# Editing a minibinder against Schistosoma Mucin-2-like

The target is Mucin-2-like from Schistosoma, possibly a single domain of it: MVIFSSYWPISFHFVLSNKKIVSTNYWIDSTIYHQTNNSAIDWDPSYADTTSLNYAVLSKQYCYLIMRTLEKATLTANKQKACTKVVFSPRQILIIWEKRQATSNTTSNVVGGNATIQINSTSTDVINTTDFTNAFTTTYNTSVQSNDTIQLYDIQTGL

The starting binder: QSERERERGMSEAERRRMERQRVLQMLQMLKQLDDMGMPNFYFNDGENEAAARAVKAAMAQLMSQ

Predicted structure:
């Protein structure tokens, strides 16, 4: 059989691939705060430098929270998944209540994170974005622990 | 030179001690995260190699002090 470079006949491959595995990449975007809920993490250029210690620590902390959440969510708990990419960027936040009590606005550049999560499923069991968003945000909000080092705010997800 | 250099010179030992402590704390956080060993908690090879290089550089800095 010159057409196929496989040891196995096509019919054997068809039987073995009866349930195909699909990899789907989801992104999770949020603003990252210190555990105390008092303050967002101030932006520093080192968070954009993937060779920095600041990036290494925060990216692992971010992925840990995300993966812990997905292991607790029924929809994703039993699926193979990985945190495959993290990008940090500056985000502007506006303190509006100070505007009402003072004559000036304050803005801060804080850390926003965008993580890519790869989830493997069968072709009939691919999780749509609405279900992923609901599962992640509901589970995250109920899984926060007092000894967490960071917290996630303004969570958005998609494909 | 400047006032910043004099101020920096006057607190140089304190600054080094604080920086050393901060670096050590970050390395301990990375170790703790690694020890948790979460199933399916994977970074791509590029991210893992970058983190390893950052750790190596930080360790070298600590040893040189």
């Amino acid at each position: 059989m010159v057409i196929f470079s496989s040891y196995w006949p096509i019919s054997f491959h068809f039987v073995l691939s009866n349930k195909k595995i699909v990899s789907t990449n989801y992104w999770i975007d949020s603003t990252i705060y210190h555990q105390t809920n008092n303050s967002a993490i101030d932006w520093d250029p080192s968070y954009a430098d993937t060779t920095s210690l600041n990036y290494a620590v925060l990216s692992k902390q971010y992925c840990y929270l995300i993966m812990r959440t997905l292991e607790k969510a029924t929809l994703t708990a039993n699926k193979q998944k990985a945190c495959t990419k993290v990008v940090f960027s500056p985000r502007q936040i506006l303190i509006i209540w100070e505007k009402r009590q003072a004559t000036s606005n304050t803005t801060s550049n804080v850390v926003g994170g965008n993580a890519t999560i790869q989830i493997n499923s069968t072709s009939t069991d691919v999780i749509n974005t609405t279900d992923f968003t609901n599962a992640f945000t509901t589970t995250y909000n109920t899984s926060v622990q007092s000894n967490d080092t960071i917290q996630l705010y303004d969570i958005q997800t998609g494909l | 030179q400047s006032e910043r250099e004099r101020e920096r010179g006057m607190s140089e030992a304190e600054r080094r001690r604080m920086e050393r402590q901060r670096v050590l704390q970050m390395l301990q956080m990375l170790k703790q995260l690694d020890d948790m060993g979460m199933p399916n908690f994977y970074f791509n090879d590029g991210e893992n190699e970058a983190a390893a290089r950052a750790v190596k550089a930080a360790m070298a800095q600590l040893m040189s002090q």

All structures and effects on binding described here come from computation, not experiment.

## The first helix and the connecting loop

The first mutant is p.Leu27Ile/p.Asn40His. Binder Leu27, in the first helix, rests on target Leu53, while Asn40, in the connecting loop, grazes target Met67, Glu71 and Lys79 through Ala82. Predicted binding is about the same, so the starting design remains the incumbent, the best so far. Ile27 and His40 only brush the target, and contacts gained elsewhere may offset a lost backbone hydrogen bond to target Cys83.

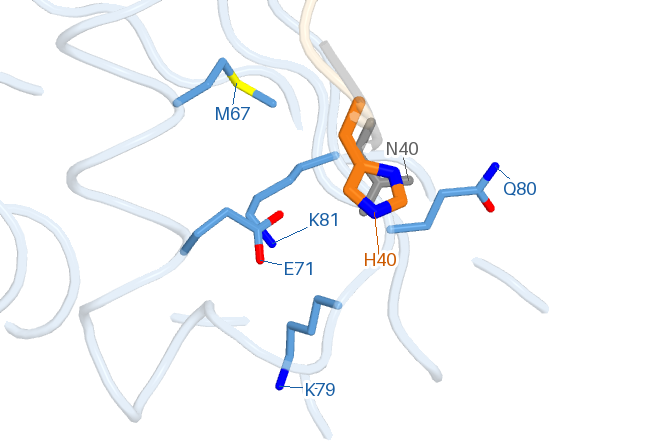
The p.Asn40His edit near target Met67, Glu71 and Lys81, with the old side chain gray, the new one orange and target residues blue. The close-ups each come from a single predicted structure, whose polar contacts are dashed; the description keeps to bonds found in a majority of the models.

In p.Met29Gln/p.Phe43Leu, the outgoing helix methionine lies against target Val57, and the loop phenylalanine against target Lys60 and Cys63. The modelled interaction gets stronger, and this mutant becomes the incumbent. Gln29 hydrogen-bonds to target Gln61, while Leu43 keeps the Cys63 contact and pairs its backbone with that of target Cys83. Either new hydrogen bond could contribute.

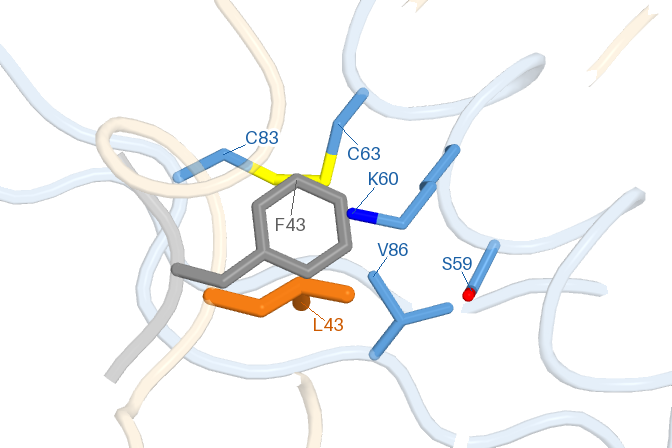
The p.Phe43Leu edit among target Lys60, Cys63 and Cys83.

Next, p.Ser2Trp/p.Met26Thr changes a serine with no lasting target contact and a first-helix methionine covering target Leu53 and Val57. The pair is predicted to destabilize the complex greatly. No reliable bound arrangement emerges, but threonine may be too short and polar for this hydrophobic patch.

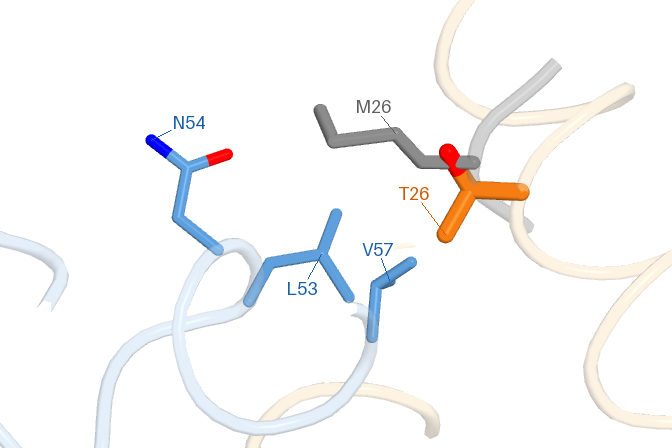
The p.Met26Thr edit beside target Leu53, Asn54 and Val57.

## Both helices and the loop between them

The second-helix mutant p.Glu47His/p.Ala54Phe replaces a glutamate that skims target Thr50 and Tyr55 and an alanine that skims target Thr51 through Leu53. Predicted binding is far weaker. The binder's placement is uncertain, so crowding by the large phenylalanine ring is only a guess.

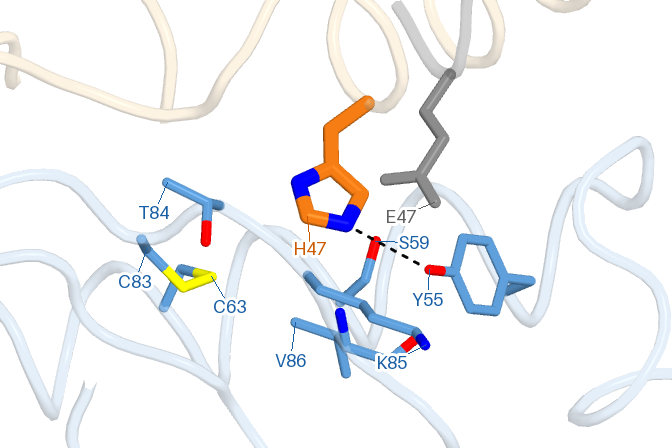
The p.Glu47His edit with target Tyr55, Cys63 and Cys83 through Val86.

With p.Met26Trp/p.Met38Leu, two methionines change: one on target Leu53 and Val57, the other reaching from the loop to target Tyr64. This is expected to be a much weaker binder, and its contacts cannot be assigned. Both replacements are hydrophobic, which suggests that shape or flexibility also matters at one or both sites.

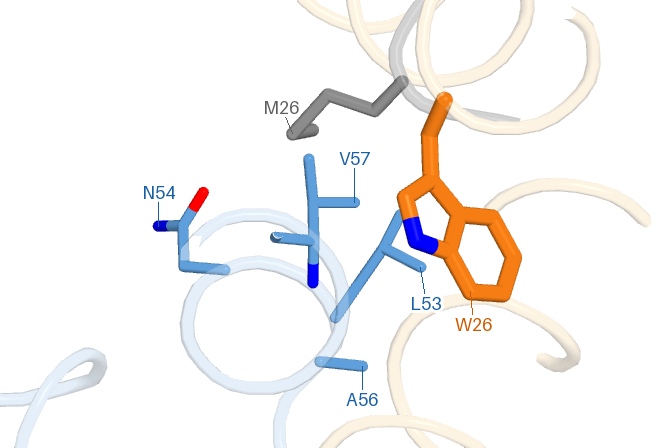
The p.Met26Trp edit, overlaid on the incumbent's pose, near target Leu53 and Val57.

The mutant p.Leu30Asp/p.Leu33Asn alters two first-helix leucines, the former touching target Val57 and Lys60, the latter target Lys60, Gln61 and Tyr64. The modelled interaction gets far weaker, with no dependable structure. Short polar groups probably suit this surface poorly, since even lysine offers a hydrocarbon stem for packing.

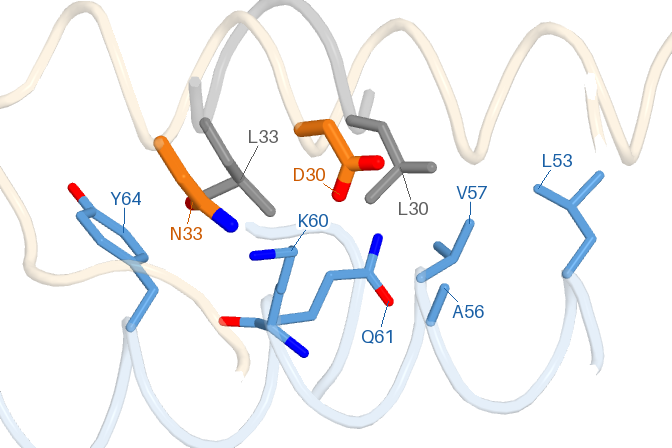
The p.Leu30Asp/p.Leu33Asn edits, overlaid on the incumbent's pose, against target Val57, Lys60 and Tyr64.

In the second helix, p.Asn48His/p.Ala50Thr replaces an asparagine hydrogen-bonded to target Lys60 and an alanine resting on target Thr51. Predicted binding is weaker. Loss of that hydrogen bond is a possible cause, but the geometry is too uncertain to tell.

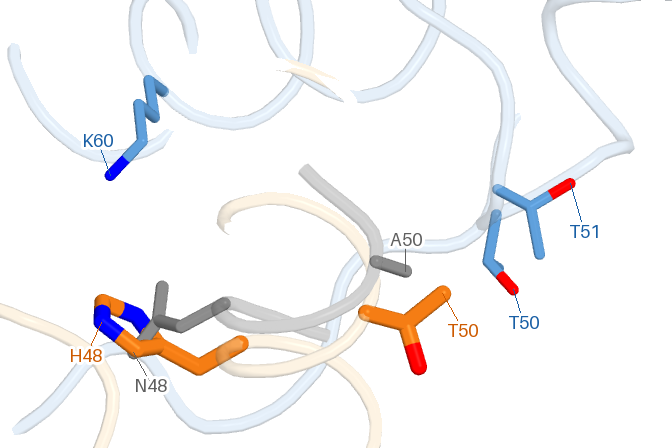
The p.Asn48His/p.Ala50Thr edits near target Thr50, Thr51 and Lys60.

The mutant p.Met38Ile/p.Ala50Leu revisits the binder's contacts with target Tyr64 and Thr51, respectively. It is predicted to destabilize the complex and yields no trustworthy pose. Branched isoleucine may fit the tyrosine less well than methionine does, though Leu50 could equally be responsible.

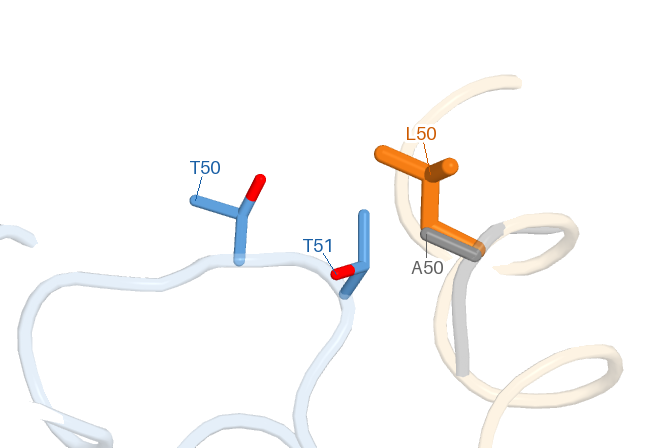
The p.Ala50Leu edit beside target Thr50 and Thr51.

In p.Pro39Arg/p.Ala58Met, the original loop proline lightly touches target Lys60, as the second-helix alanine does target Leu53. A much weaker binder is expected, with no clear placement. Removing proline may loosen the loop, arginine may repel the lysine, or methionine may lack room.

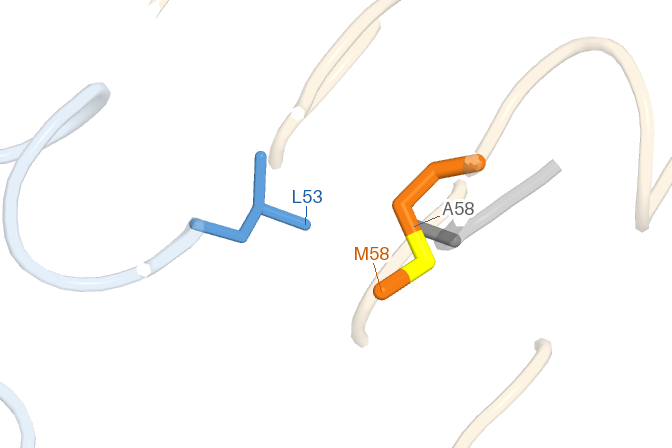
The p.Ala58Met edit next to target Leu53.

## The target's strand and the neighboring helix

The mutant p.Asn44Ser/p.Glu47Met edits two marginal contacts, the loop asparagine's with target Thr84 and the glutamate's with target Thr50 and Tyr55. It is predicted to stabilize the complex, and both edits are kept. Ser44 sits against Thr84 and forms a backbone hydrogen bond with target Cys83. Met47 lies across target Cys63 and strand residues Cys83 through Val86, where a flexible nonpolar chain plausibly fits better than glutamate or histidine. Elsewhere, binder Asp34 gains a salt bridge to target Lys60, and binder Gln29 trades its hydrogen bond for contact with target Val57.

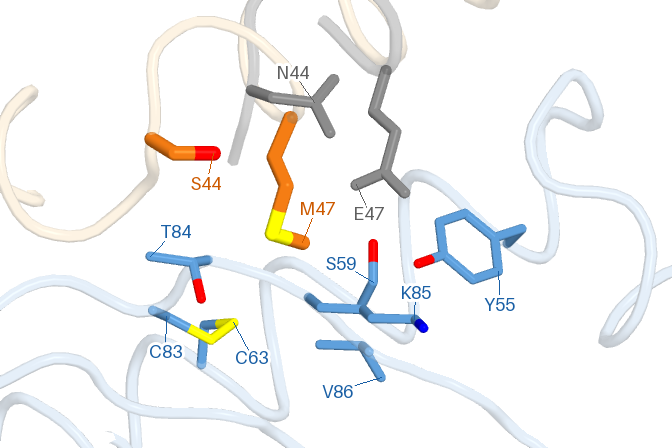
The p.Asn44Ser/p.Glu47Met edits with target Cys63 and Cys83 through Val86.

Next comes p.Tyr42Lys/p.Lys56Glu. Binder Tyr42, in the loop, leans on target Met67 and Glu71 and shares a backbone hydrogen bond with target Cys83; binder Lys56 has no regular partner. Predicted binding is far weaker. Lys42 retains the backbone bond but shifts to target Ala82, while Glu56 stays unengaged. Lost aromatic packing is a likely cause.

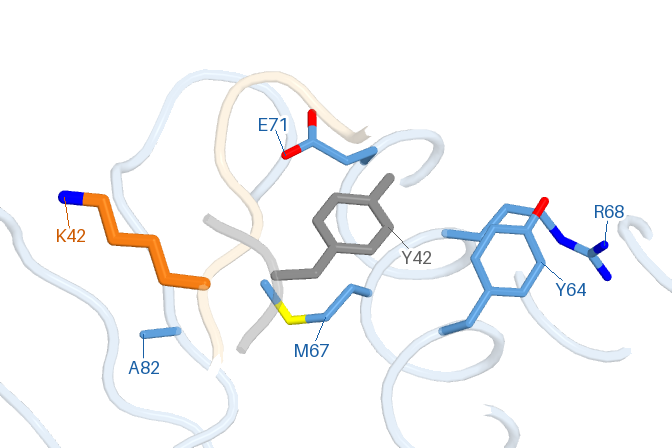
The p.Tyr42Lys edit among target Met67, Glu71 and Ala82.

In p.Gln29Tyr/p.Asn48Asp, the glutamine touches target Val57, and the asparagine by now has no persistent contact. The modelled interaction gets much weaker. Yet Tyr29 hydrogen-bonds to target Gln61 and Thr149, and Asp48 forms a salt bridge with target Lys60. These gains do not explain the result, although binder Tyr42 leaving target Met67 and Glu71 may contribute.

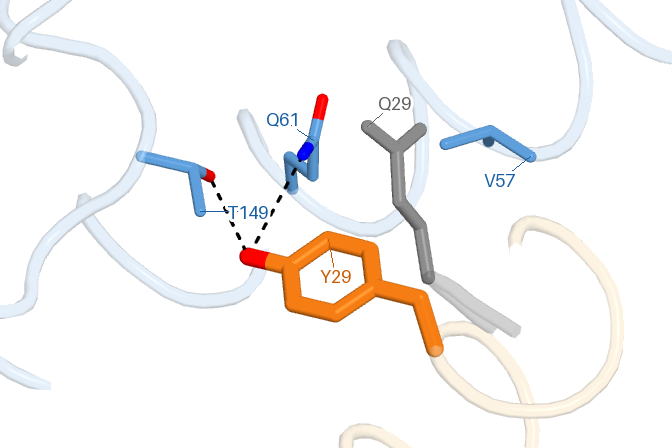
The p.Gln29Tyr edit with target Val57, Gln61 and Thr149.

The mutant p.Met38Trp/p.Ala51Pro replaces the methionine on target Tyr64 and a second-helix alanine just reaching target Ala56 and Lys60. It is predicted to destabilize the complex severely. Trp38 adds target Met67 and Pro51 packs more fully, but binder Met47 loses target Cys63. Proline lacks the backbone amide hydrogen a helix needs, a cost that may outweigh the extra packing.

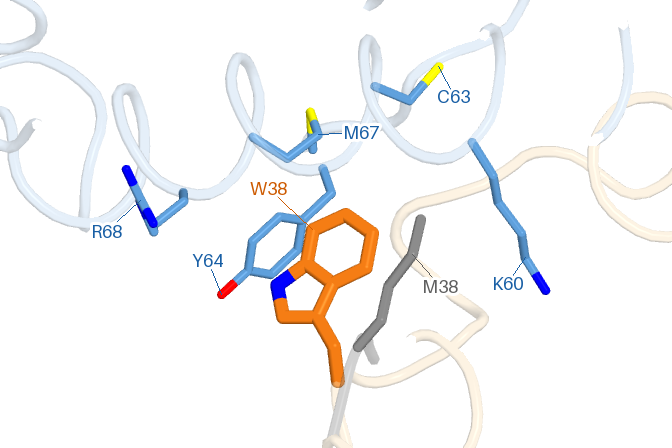
The p.Met38Trp edit near target Tyr64 and Met67.

## The two ends of the interface

In the second helix, p.Ala50His/p.Ala57Lys changes one alanine that grazes target Thr50 and another with no stable contact. This is expected to be a stronger binder and becomes the incumbent. His50 settles against target Thr50 and Tyr55, while Lys57 makes a salt bridge with target Asp49 and a hydrogen bond with target Thr51. The longer side chains appear to extend the interface along this polar target loop, though their contributions cannot be separated.

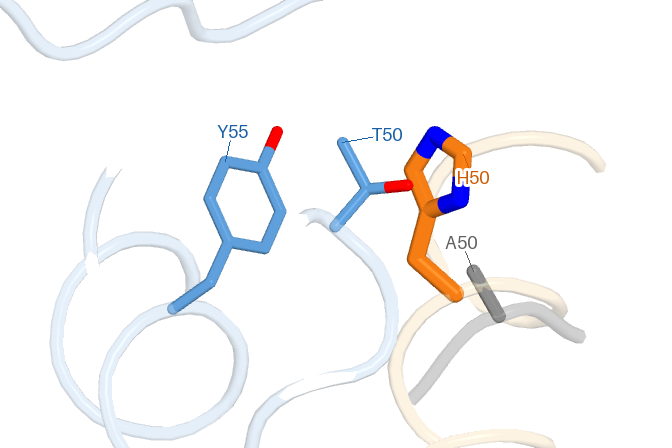
The p.Ala50His edit beside target Thr50 and Tyr55.

With p.Met26Ile/p.Tyr42Asp, the residues replaced are the methionine spanning target Leu53, Asn54 and Val57 and the tyrosine on target Met67 and Glu71. Predicted binding is much weaker. Ile26 holds only Leu53, and Asp42 loses both the ring's packing and the backbone bond to target Cys83. Both sites probably suffer from reduced coverage.

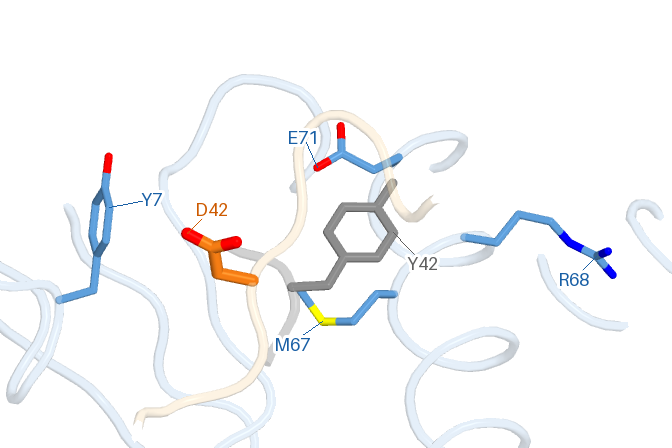
The p.Tyr42Asp edit with target Tyr7, Met67 and Glu71.

The mutant p.Tyr42Asp/p.Arg53Glu pairs the same tyrosine edit with one at a second-helix arginine lacking a steady partner. The modelled interaction gets weaker. This time Asp42 keeps the backbone bond, and Glu53 touches target Thr51. The ring's contacts are again missing, suggesting that backbone pairing cannot substitute for them.

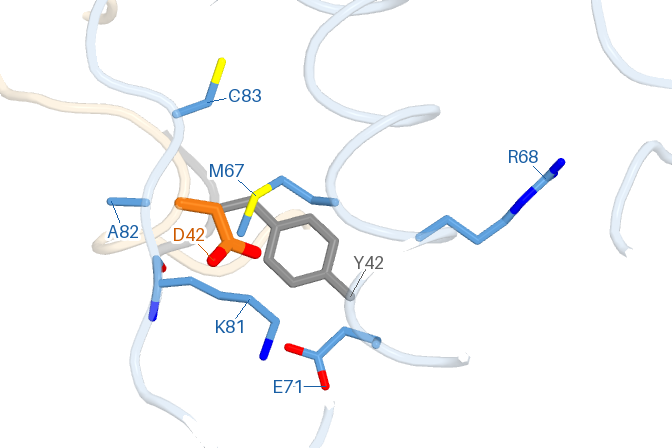
The p.Tyr42Asp edit near target Met67, Glu71 and Cys83.

## The binder's termini and helical faces

Near the chain ends, p.Arg4Ala/p.Ser64Arg changes two residues without sustained target contacts. Predicted binding is essentially unchanged, and the incumbent stays. Neither replacement engages the target, which probably explains the indifference.

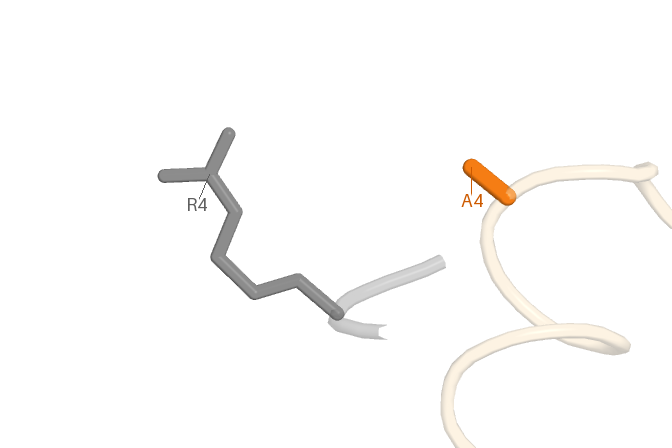
The p.Arg4Ala edit, with the old binder overlaid on the new pose and no target residue close enough to draw.

In p.Gln21Lys/p.Ala51Ile, the first-helix glutamine has no regular target partner, and the alanine brushes target Ala56 and Lys60. The pair is predicted to stabilize the complex and is carried forward. Lys21 remains unengaged, whereas Ile51 nestles against both target residues. Binder Leu30 and Leu33 also gain contact with target Lys60, though binder His50 leaves target Tyr55. Isoleucine probably fills this space without proline's cost to the helix, but no mutant tests it alone.

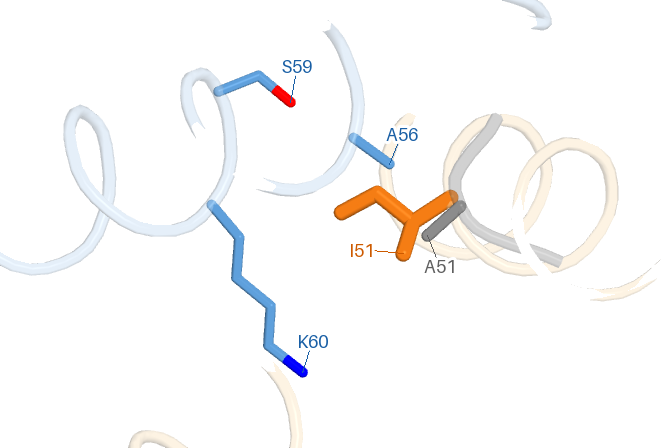
The p.Ala51Ile edit against target Ala56, Ser59 and Lys60.

## The whole interface

The best design overall carries p.Gln21Lys/p.Met29Gln/p.Phe43Leu/p.Asn44Ser/p.Glu47Met/p.Ala50His/p.Ala51Ile/p.Ala57Lys. Its interface is confidently modelled, and its predicted binding is far stronger than the starting design's.

Its sequence: QSERERERGMSEAERRRMERKRVLQMLQQLKQLDDMGMPNFYLSDGMNEHIARAVKKAMAQLMSQ

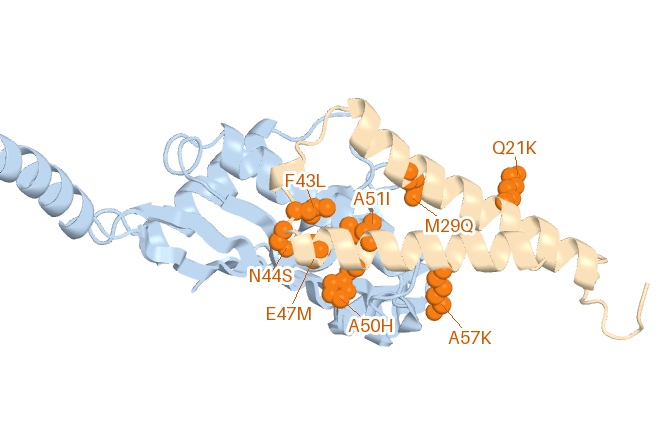
The final complex, with the target pale blue, the binder pale orange and side chains that differ from the start as orange spheres.

The predictions favor a hydrophobic face along the target helix from Leu53 to Tyr64. Binder Met26, Leu30, Leu33 and Met38 supply much of it, while binder Leu43 and Ile51 help enclose target Lys60 and binder Asp34 meets its charge. In the binder's loop, they favor aromatic Tyr42 over target Met67 and Glu71, with the Tyr42 and Ser44 backbones bonded to target Cys83. Flexible, nonpolar binder Met47 suits the adjoining target strand. Binder His50 and Lys57 are favored as a pair, although their contacts are not among the final model's main ones.

The predictions disfavor mutants that put polar residues at binder positions 30 and 33, a charge at 42 or proline at 51, or that swap methionine 26 or 38 for a branched or bulky side chain. Because the edits come in pairs, each preference is an inference. Added contacts alone do not ensure stronger predicted binding, especially when they displace existing packing.